Scientist: The target is a bacterial GIY-YIG nuclease family protein.

Target sequence: MDMNKRRKLLAEFQQIKTYMGVAQIKNNINGKIYIDSYPNLKNKWFTLRMQLDQGRFANAELQKDWKEFGADAFTYEVLEQKEADKITDMRWEQKQILKPWLKKLQPYGDKGYNKPPRDENPQIK

Starting minibinder sequence: SNFIPEELAEKAYYKFLDEYEELYEEYGSAYIAKEILYNKIMEYFDSPEAGDYFIGFLFEFLDELQ

Folding the sequences together gives this model.
């Protein structure tokens, strides 16, 4: 692709809308789920797979099962999204959009990979 | 709310679009090219959040060019 064509396409690149939201990874062998919120959902499954393939994913139980069952055992689904450009406090919005999904899905223990929150030891942030 | 200054995003766009085309030509695989590019992008930005954010833009754009 020549430089003139690349300049014309830059304007399209700069106009791409992004969505924040909540996504689920599901282990289809054991039914366990993992959910989290992200500030940019575009190609998020690709970046999550890269972290898991490289052994760099922060959730150790999901990382272990990824290695054991293989990537083909897992599926990805966006549960909820909204336009990111209207949000002024993204960290707060990520927490708010995620909370109802955590309550609804309870992705803990035998149901999933998420760590349950503790009332006596809340994480601020 | 953008995690990346617009000037840096533009510079990164040109840099990584060129590198993508070279990697795709070398390996014949969009997946392999993106895998290598992912690592390069994550090292290029000051934070993992910035790298992740930029990847979301660029890889969607690359897919639309197909």
């Amino acid at each position: 692709m020549d430089m003139n064509k690349r300049r014309k396409l830059l304007a399209e690149f700069q106009q791409i809308k992004t969505y924040m939201g909540v996504a689920q990874i599901k282990n289809n062998i054991n039914g366990k789920i993992y959910i989290d919120s992200y500030p940019n959902l575009k190609n998020k499954w690709f970046t999550l797979r890269m972290q898991l393939d490289q052994g760099r994913f922060a959730n150790a139980e999901l990382q272990k099962d990824w290695k054991e069952f293989g990537a083909d055992a897992f599926t990805y689904e966006v549960l909820e999204q909204k336009e990111a450009d209207k949000i002024t406090d993204m960290r707060w919005e990520q927490k708010q959009i995620l909370k109802p999904w955590l309550k609804k899905l309870q992705p803990y223990g035998d149901k999933g990979y998420n760590k349950p929150p503790r009332d006596e030891n809340p994480q601020i942030k | 709310s953008n995690f990346i200054p617009e000037e840096l995003a533009e510079k990164a766009y040109y840099k990584f679009l060129d590198e993508y085309e070279e990697l795709y030509e070398e390996y014949g695989s969009a997946y392999i090219a993106k895998e290598i590019l992912y690592n390069k992008i994550m090292e290029y930005f000051d934070s993992p959040e910035a790298g992740d954010y930029f990847i979301g833009f660029l890889f969607e754009f690359l897919d639309e060019l197909q």

Colleague: All the structures and binding changes here are computational predictions, not experimental observations.

Scientist: What does Y31Q, in the binder's second helix, do?

Colleague: It is predicted to strengthen binding, and this mutant becomes the running best. Gln31 only grazes target Phe46. The starting design cannot be placed reliably on the target, so there are no old contacts to compare, and the gain is unexplained.

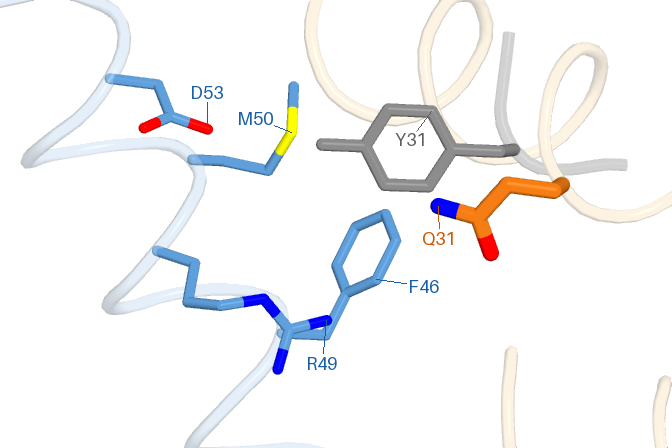
Y31Q beside target Phe46, Arg49, Met50 and Asp53, with the old side chain gray, the new one orange and target residues blue. Here and below, any dashes link polar atoms that lie close in one sampled model; the discussion ignores those that don't recur across predictions.

Scientist: And adding F57N, in the third helix?

Colleague: That mutant is a far better predicted binder and takes over as the running best. Phe57 lies against target Phe13, Ile16 and Thr18. Asn57 still meets Phe13 and also hydrogen-bonds to target Asn40. The small amide may fit this partly polar site more easily than a bulky ring does.

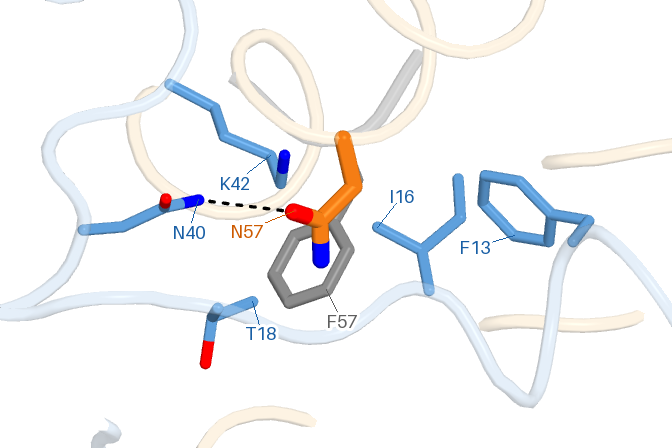
F57N among target Phe13, Ile16, Thr18, Asn40 and Lys42.

Scientist: How about Y14E, in the first helix?

Colleague: Predicted binding is about the same, so Tyr14 stays. Its ring rests on target Arg6 and Leu10, which Glu14 hardly reaches, despite its charge being opposite to the arginine's. Elsewhere, binder Tyr13 loses a hydrogen bond to the Arg6 backbone, while binder Asp52 gains one to target Gln51.

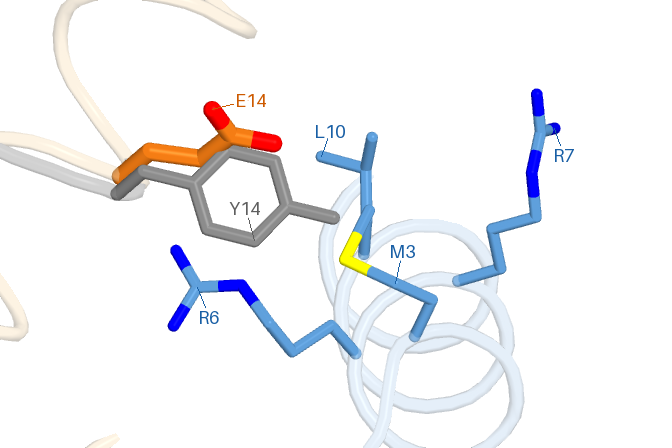
Y14E near target Met3, Arg6, Arg7 and Leu10.

Scientist: What happens with Y13Q in the first helix and K34V in the second?

Colleague: Together they are predicted to weaken binding greatly, and neither is kept. Gln13 still meets target Leu10 and Phe13 but lacks the tyrosine's hydrogen bond to the target Arg6 backbone. Val34, like Lys34, contacts target Phe46. Binder Glu10, Glu21 and Tyr38 lose their links to target Leu10, Arg6 and Phe46, respectively, though Glu21 reaches target Met1. Removing a ring from a nonpolar patch could be costly, but neither substitution is tested alone.

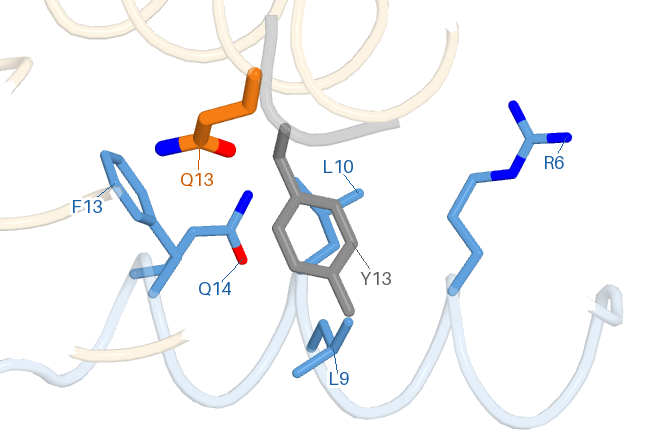
Y13Q with target Arg6, Leu9, Leu10, Phe13 and Gln14.

Scientist: What about Y13F by itself?

Colleague: It gives a better predicted binder, the new running best. Without the hydroxyl, binder Phe13 gives up the bond to the target Arg6 backbone, but it adds target Leu9 to its contacts with target Leu10 and Phe13. A wholly nonpolar ring probably suits that greasy patch. Binder Tyr14 now bonds to the Arg6 backbone, while binder Glu21 loses its salt bridge to Arg6, and binder Leu58 and Leu65 lose some packing.

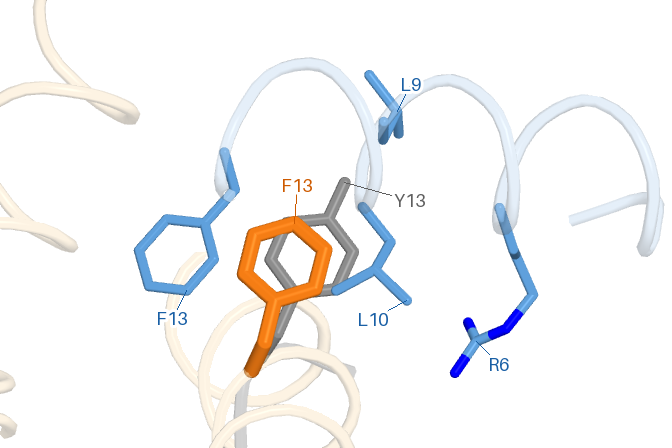
Y13F against target Arg6, Leu9, Leu10 and Phe13.

Scientist: What does E10Q do, a turn earlier in that helix?

Colleague: It leaves predicted binding essentially unchanged, and Glu10 remains. Both side chains lean on target Leu10, a contact that presumably depends on their shared carbon stem more than on charge.

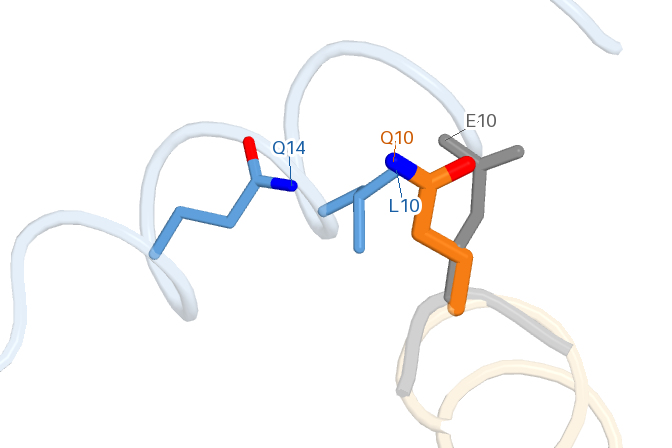
E10Q next to target Leu10 and Gln14.

Scientist: And F59Y with E60L, both in the third helix?

Colleague: This mutant is a poorer predicted binder and is set aside. Either ring at 59 sits against target Phe46. Glu60 contacts target Ile16 and forms a salt bridge with target Lys42, whereas Leu60 keeps only nonpolar contact with Lys42. Binder Asp52 also loses its hydrogen bond to target Thr47. The cost might come from the added hydroxyl, the leucine's fit or both.

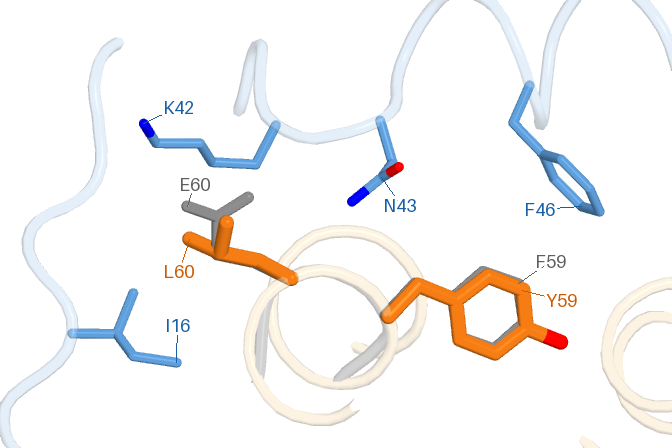
F59Y and E60L with target Ile16, Lys42, Asn43 and Phe46.

Scientist: How does the neighbouring F61L fare?

Colleague: Predicted binding holds about level, so the running best keeps Phe61. Its ring spans target Leu9, Glu12, Phe13 and Ile16, while the smaller leucine reaches only Leu9 and Glu12. New contacts from binder Leu17 to Leu9 and binder Asn57 to Ile16 may make up the difference.

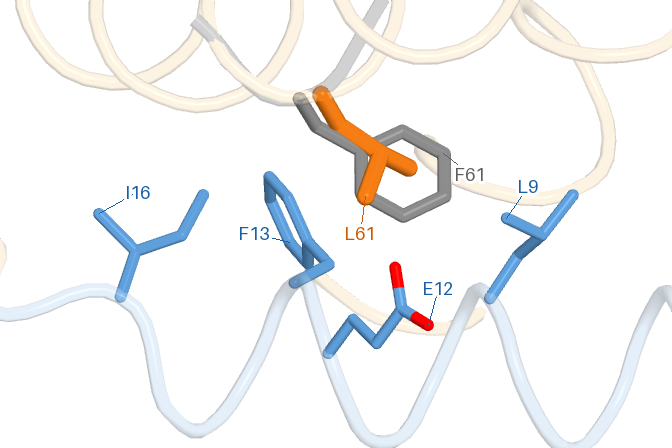
F61L facing target Leu9, Glu12, Phe13 and Ile16.

Scientist: What about L58F, in the same helix?

Colleague: It makes no clear difference to predicted binding and is not carried forward. Leu58 just brushes target Phe13, and Phe58 settles against it. However, other contacts disappear, including that between binder Phe61 and target Ile16, which may offset the added packing.

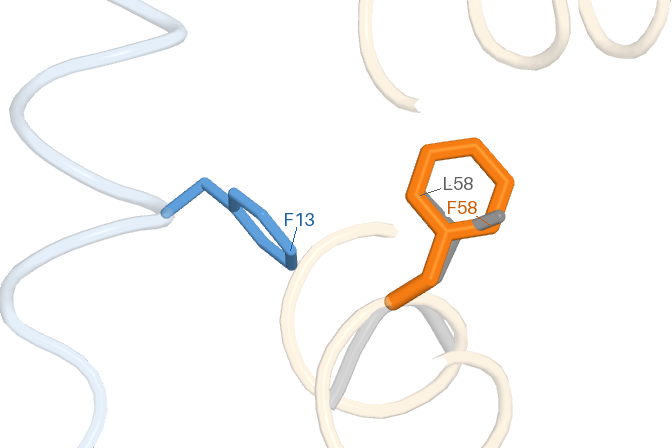
L58F beside target Phe13.

Scientist: And Y53S with F54A, early in the third helix?

Colleague: The pair is predicted to weaken binding sharply, so both rings stay. Tyr53 hydrogen-bonds to target Thr18, lies over target Pro39 and Asn40, and bonds to Asn40 through its backbone. Ser53 retains only a faint touch on Asn40. Phe54 meets target Phe13, but Ala54 has no lasting contact. Binder Phe3 also parts from Pro39, and binder Asp52 loses its bond to target Thr47. The rings probably help seat this helix, although their separate shares are unknown.

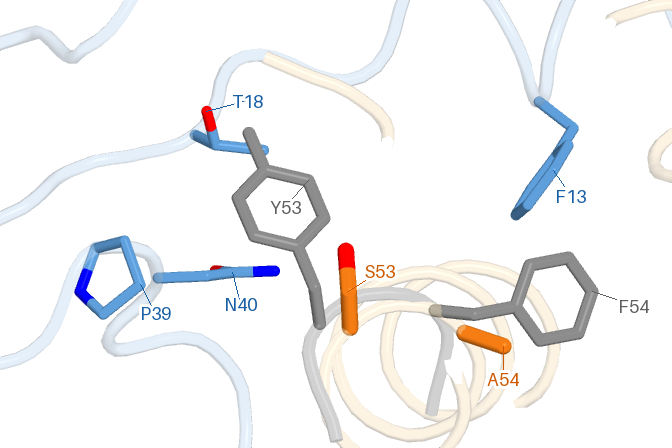
Y53S and F54A near target Phe13, Thr18, Pro39 and Asn40.

Scientist: What if F61L comes with F3Y, in the binder's opening loop?

Colleague: That is a comparable predicted binder, and neither substitution is adopted. Phe3 touches target Pro39 and Met90, and Tyr3 only Pro39. Leu61 again gives up target Phe13 and Ile16, perhaps compensated by binder Asn57 reaching Ile16 and binder Leu65 reaching target Leu9.

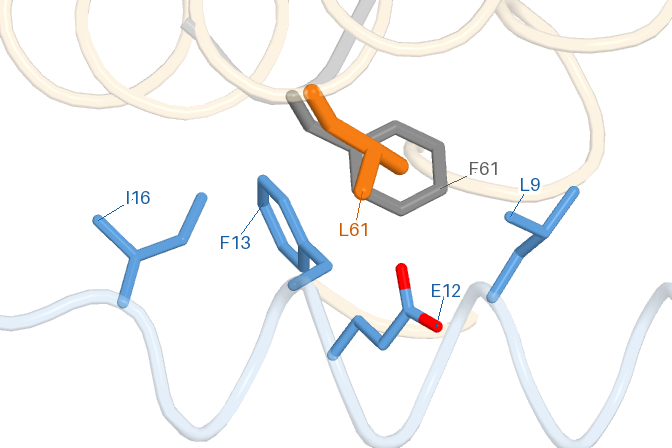
F61L with target Leu9, Glu12, Phe13 and Ile16.

Scientist: What does D18W do in the first helix?

Colleague: Predicted binding hardly moves, and Asp18 stays. The aspartate forms a salt bridge with target Arg6, while tryptophan finds no consistent partner. The bridge seems to contribute little, as is common where water competes for the charges.

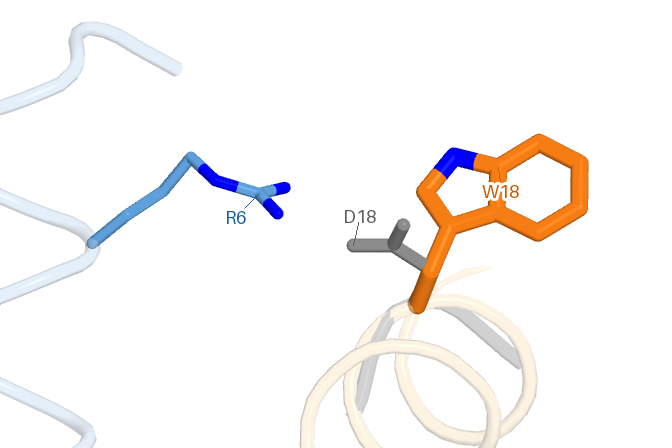
D18W near target Arg6.

Scientist: Back in the third helix, what about N57I?

Colleague: It is about as good a predicted binder, so Asn57 remains. Ile57 trades the hydrogen bond to target Asn40 for contact with target Ile16 and Thr18, and keeps target Phe13. Phenylalanine touches those same residues yet fares much worse than asparagine. That suggests the benefit of F57N owes more to removing the bulky ring than to the hydrogen bond.

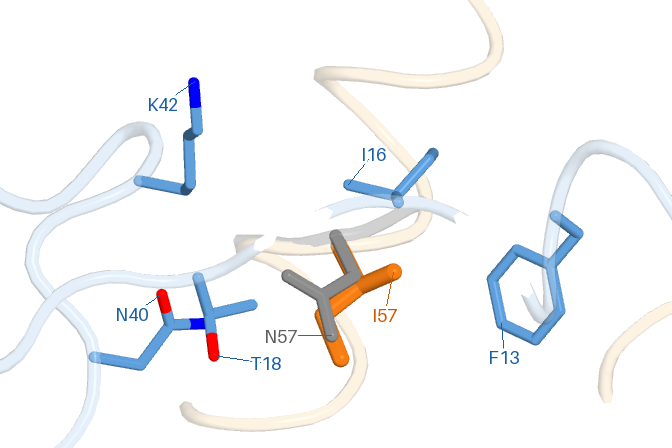
N57I among target Phe13, Ile16, Thr18, Asn40 and Lys42.

Scientist: And Y53F?

Colleague: There is no appreciable change in predicted binding, and Tyr53 is retained. Phe53 cannot hydrogen-bond to target Thr18 but still touches it, covers target Pro39 and Asn40, and preserves the backbone bond to Asn40. The hydroxyl therefore looks dispensable.

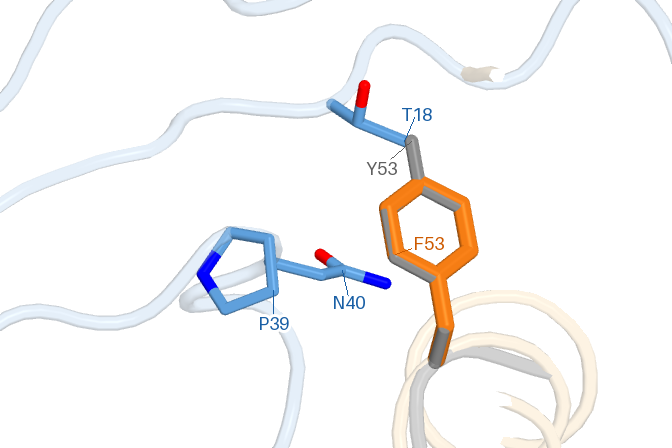
Y53F beside target Thr18, Pro39 and Asn40.

Scientist: How does E60V compare with the running best?

Colleague: The two are roughly equal in predicted binding, so the running best stands. Val60 loses the salt bridge to target Lys42 but, like glutamate, lies against both Lys42 and target Ile16. Losing that bridge is thus unlikely to explain the F59Y and E60L result by itself.

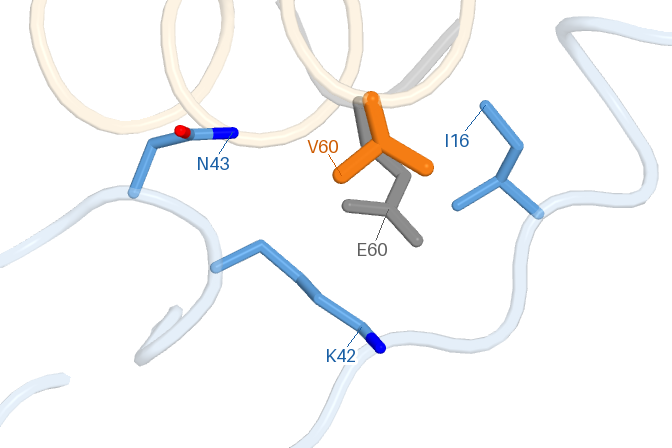
E60V with target Ile16, Lys42 and Asn43.

Scientist: What about Y14M in the first helix, with D46E in a loop?

Colleague: Predicted binding is similar, and neither is taken up. Met14 keeps the tyrosine's contacts with target Arg6 and Leu10, without the hydrogen bond to the Arg6 backbone. As with Y14E, the position appears tolerant. Neither acid at binder position 46 stays in touch with the target.

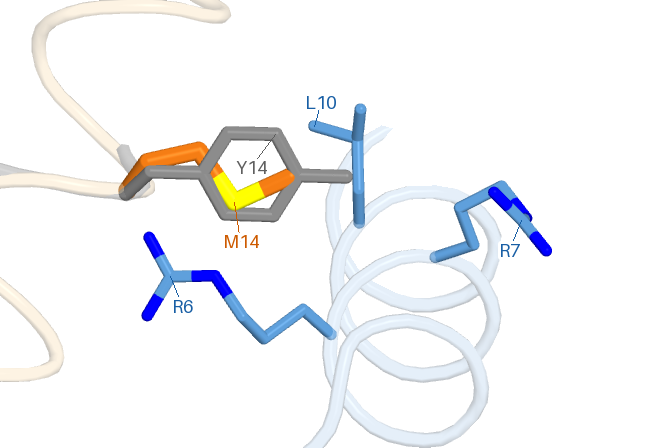
Y14M near target Arg6, Arg7 and Leu10.

Scientist: And Q31E, in the second helix?

Colleague: It is predicted to be about neutral for binding, leaving Gln31 in place. Amide and acid alike only skim target Phe46, so the charge probably matters little at this edge.

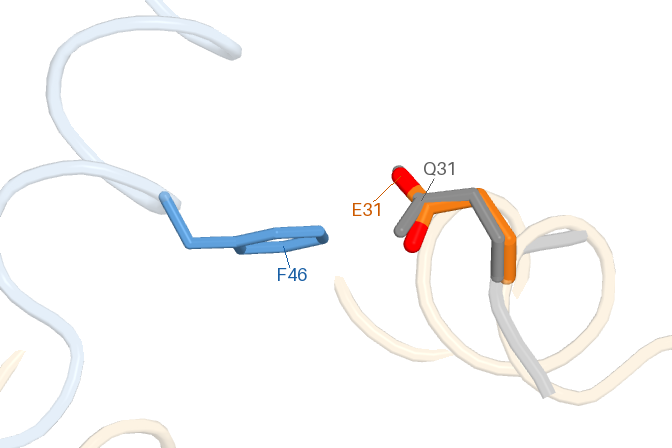
Q31E next to target Phe46.

Scientist: What happens when E60V is paired with F61I?

Colleague: The combination is predicted to strengthen binding and becomes the running best. Val60 again holds target Ile16 and Lys42 without the salt bridge. Ile61 preserves the phenylalanine's contacts with target Leu9, Glu12, Phe13 and Ile16, which leucine only partly manages. Binder Leu17, Glu21 and Asn57 gain contact with target Leu9, Met1 and Ile16, respectively, while binder Tyr14 loses its hydrogen bond. Since E60V alone is neutral, isoleucine's shape plausibly makes the difference, though it may need Val60 beside it.

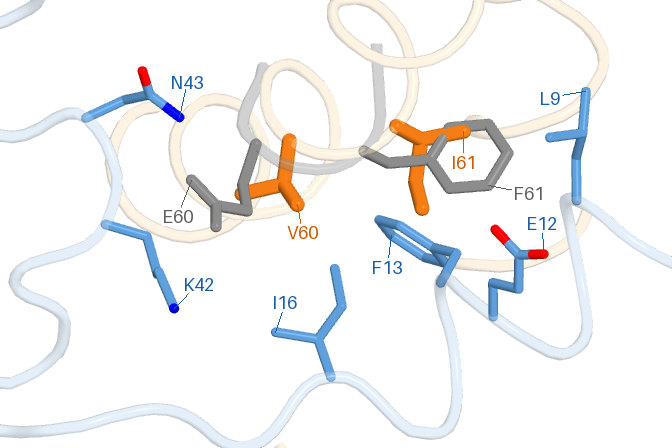
E60V and F61I with target Leu9, Glu12, Phe13, Ile16, Lys42 and Asn43.

Scientist: Which design is best overall?

Colleague: That one, carrying Y13F, Y31Q, F57N, E60V and F61I. It is a far better predicted binder than the start, with a confidently modelled interface.

Its sequence: SNFIPEELAEKAFYKFLDEYEELYEEYGSAQIAKEILYNKIMEYFDSPEAGDYFIGNLFVILDELQ

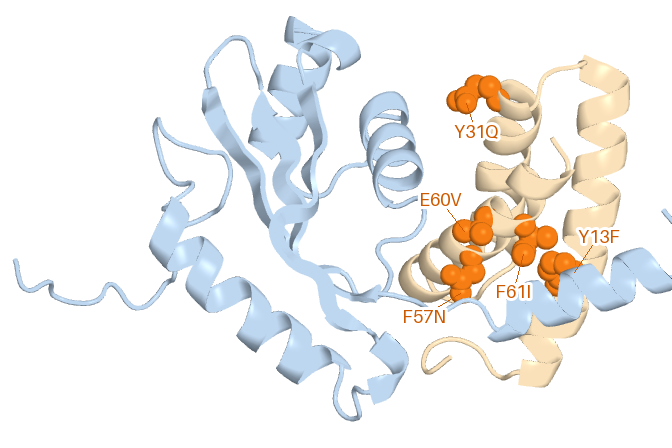
The whole final complex, with the target pale blue, the binder pale orange and side chains that differ from the start as orange spheres.

Scientist: So what does this target want from a binder?

Colleague: The predictions favor well-fitted nonpolar side chains over target Leu9, Leu10, Phe13 and Ile16: phenylalanine at binder position 13, and isoleucine at 61 alongside valine at 60. They also favor the aromatic pair at 53 and 54, with tyrosine or phenylalanine at 53 covering target Pro39 and Asn40. Binder position 57 suits a mid-sized residue, asparagine or isoleucine, and 31 suits glutamine or glutamate. In the model, binder Lys34, Tyr38 and Phe59 extend the interface around target Phe46.

The predictions disfavor phenylalanine at 57, tyrosine at 31, shrinking 53 and 54 together, Y13Q with K34V, and F59Y with E60L. The salt bridges from binder positions 18 and 60, and the hydroxyl bonds from 14 and 53, each appear expendable, so shape seems to count for more here than any one of those polar contacts.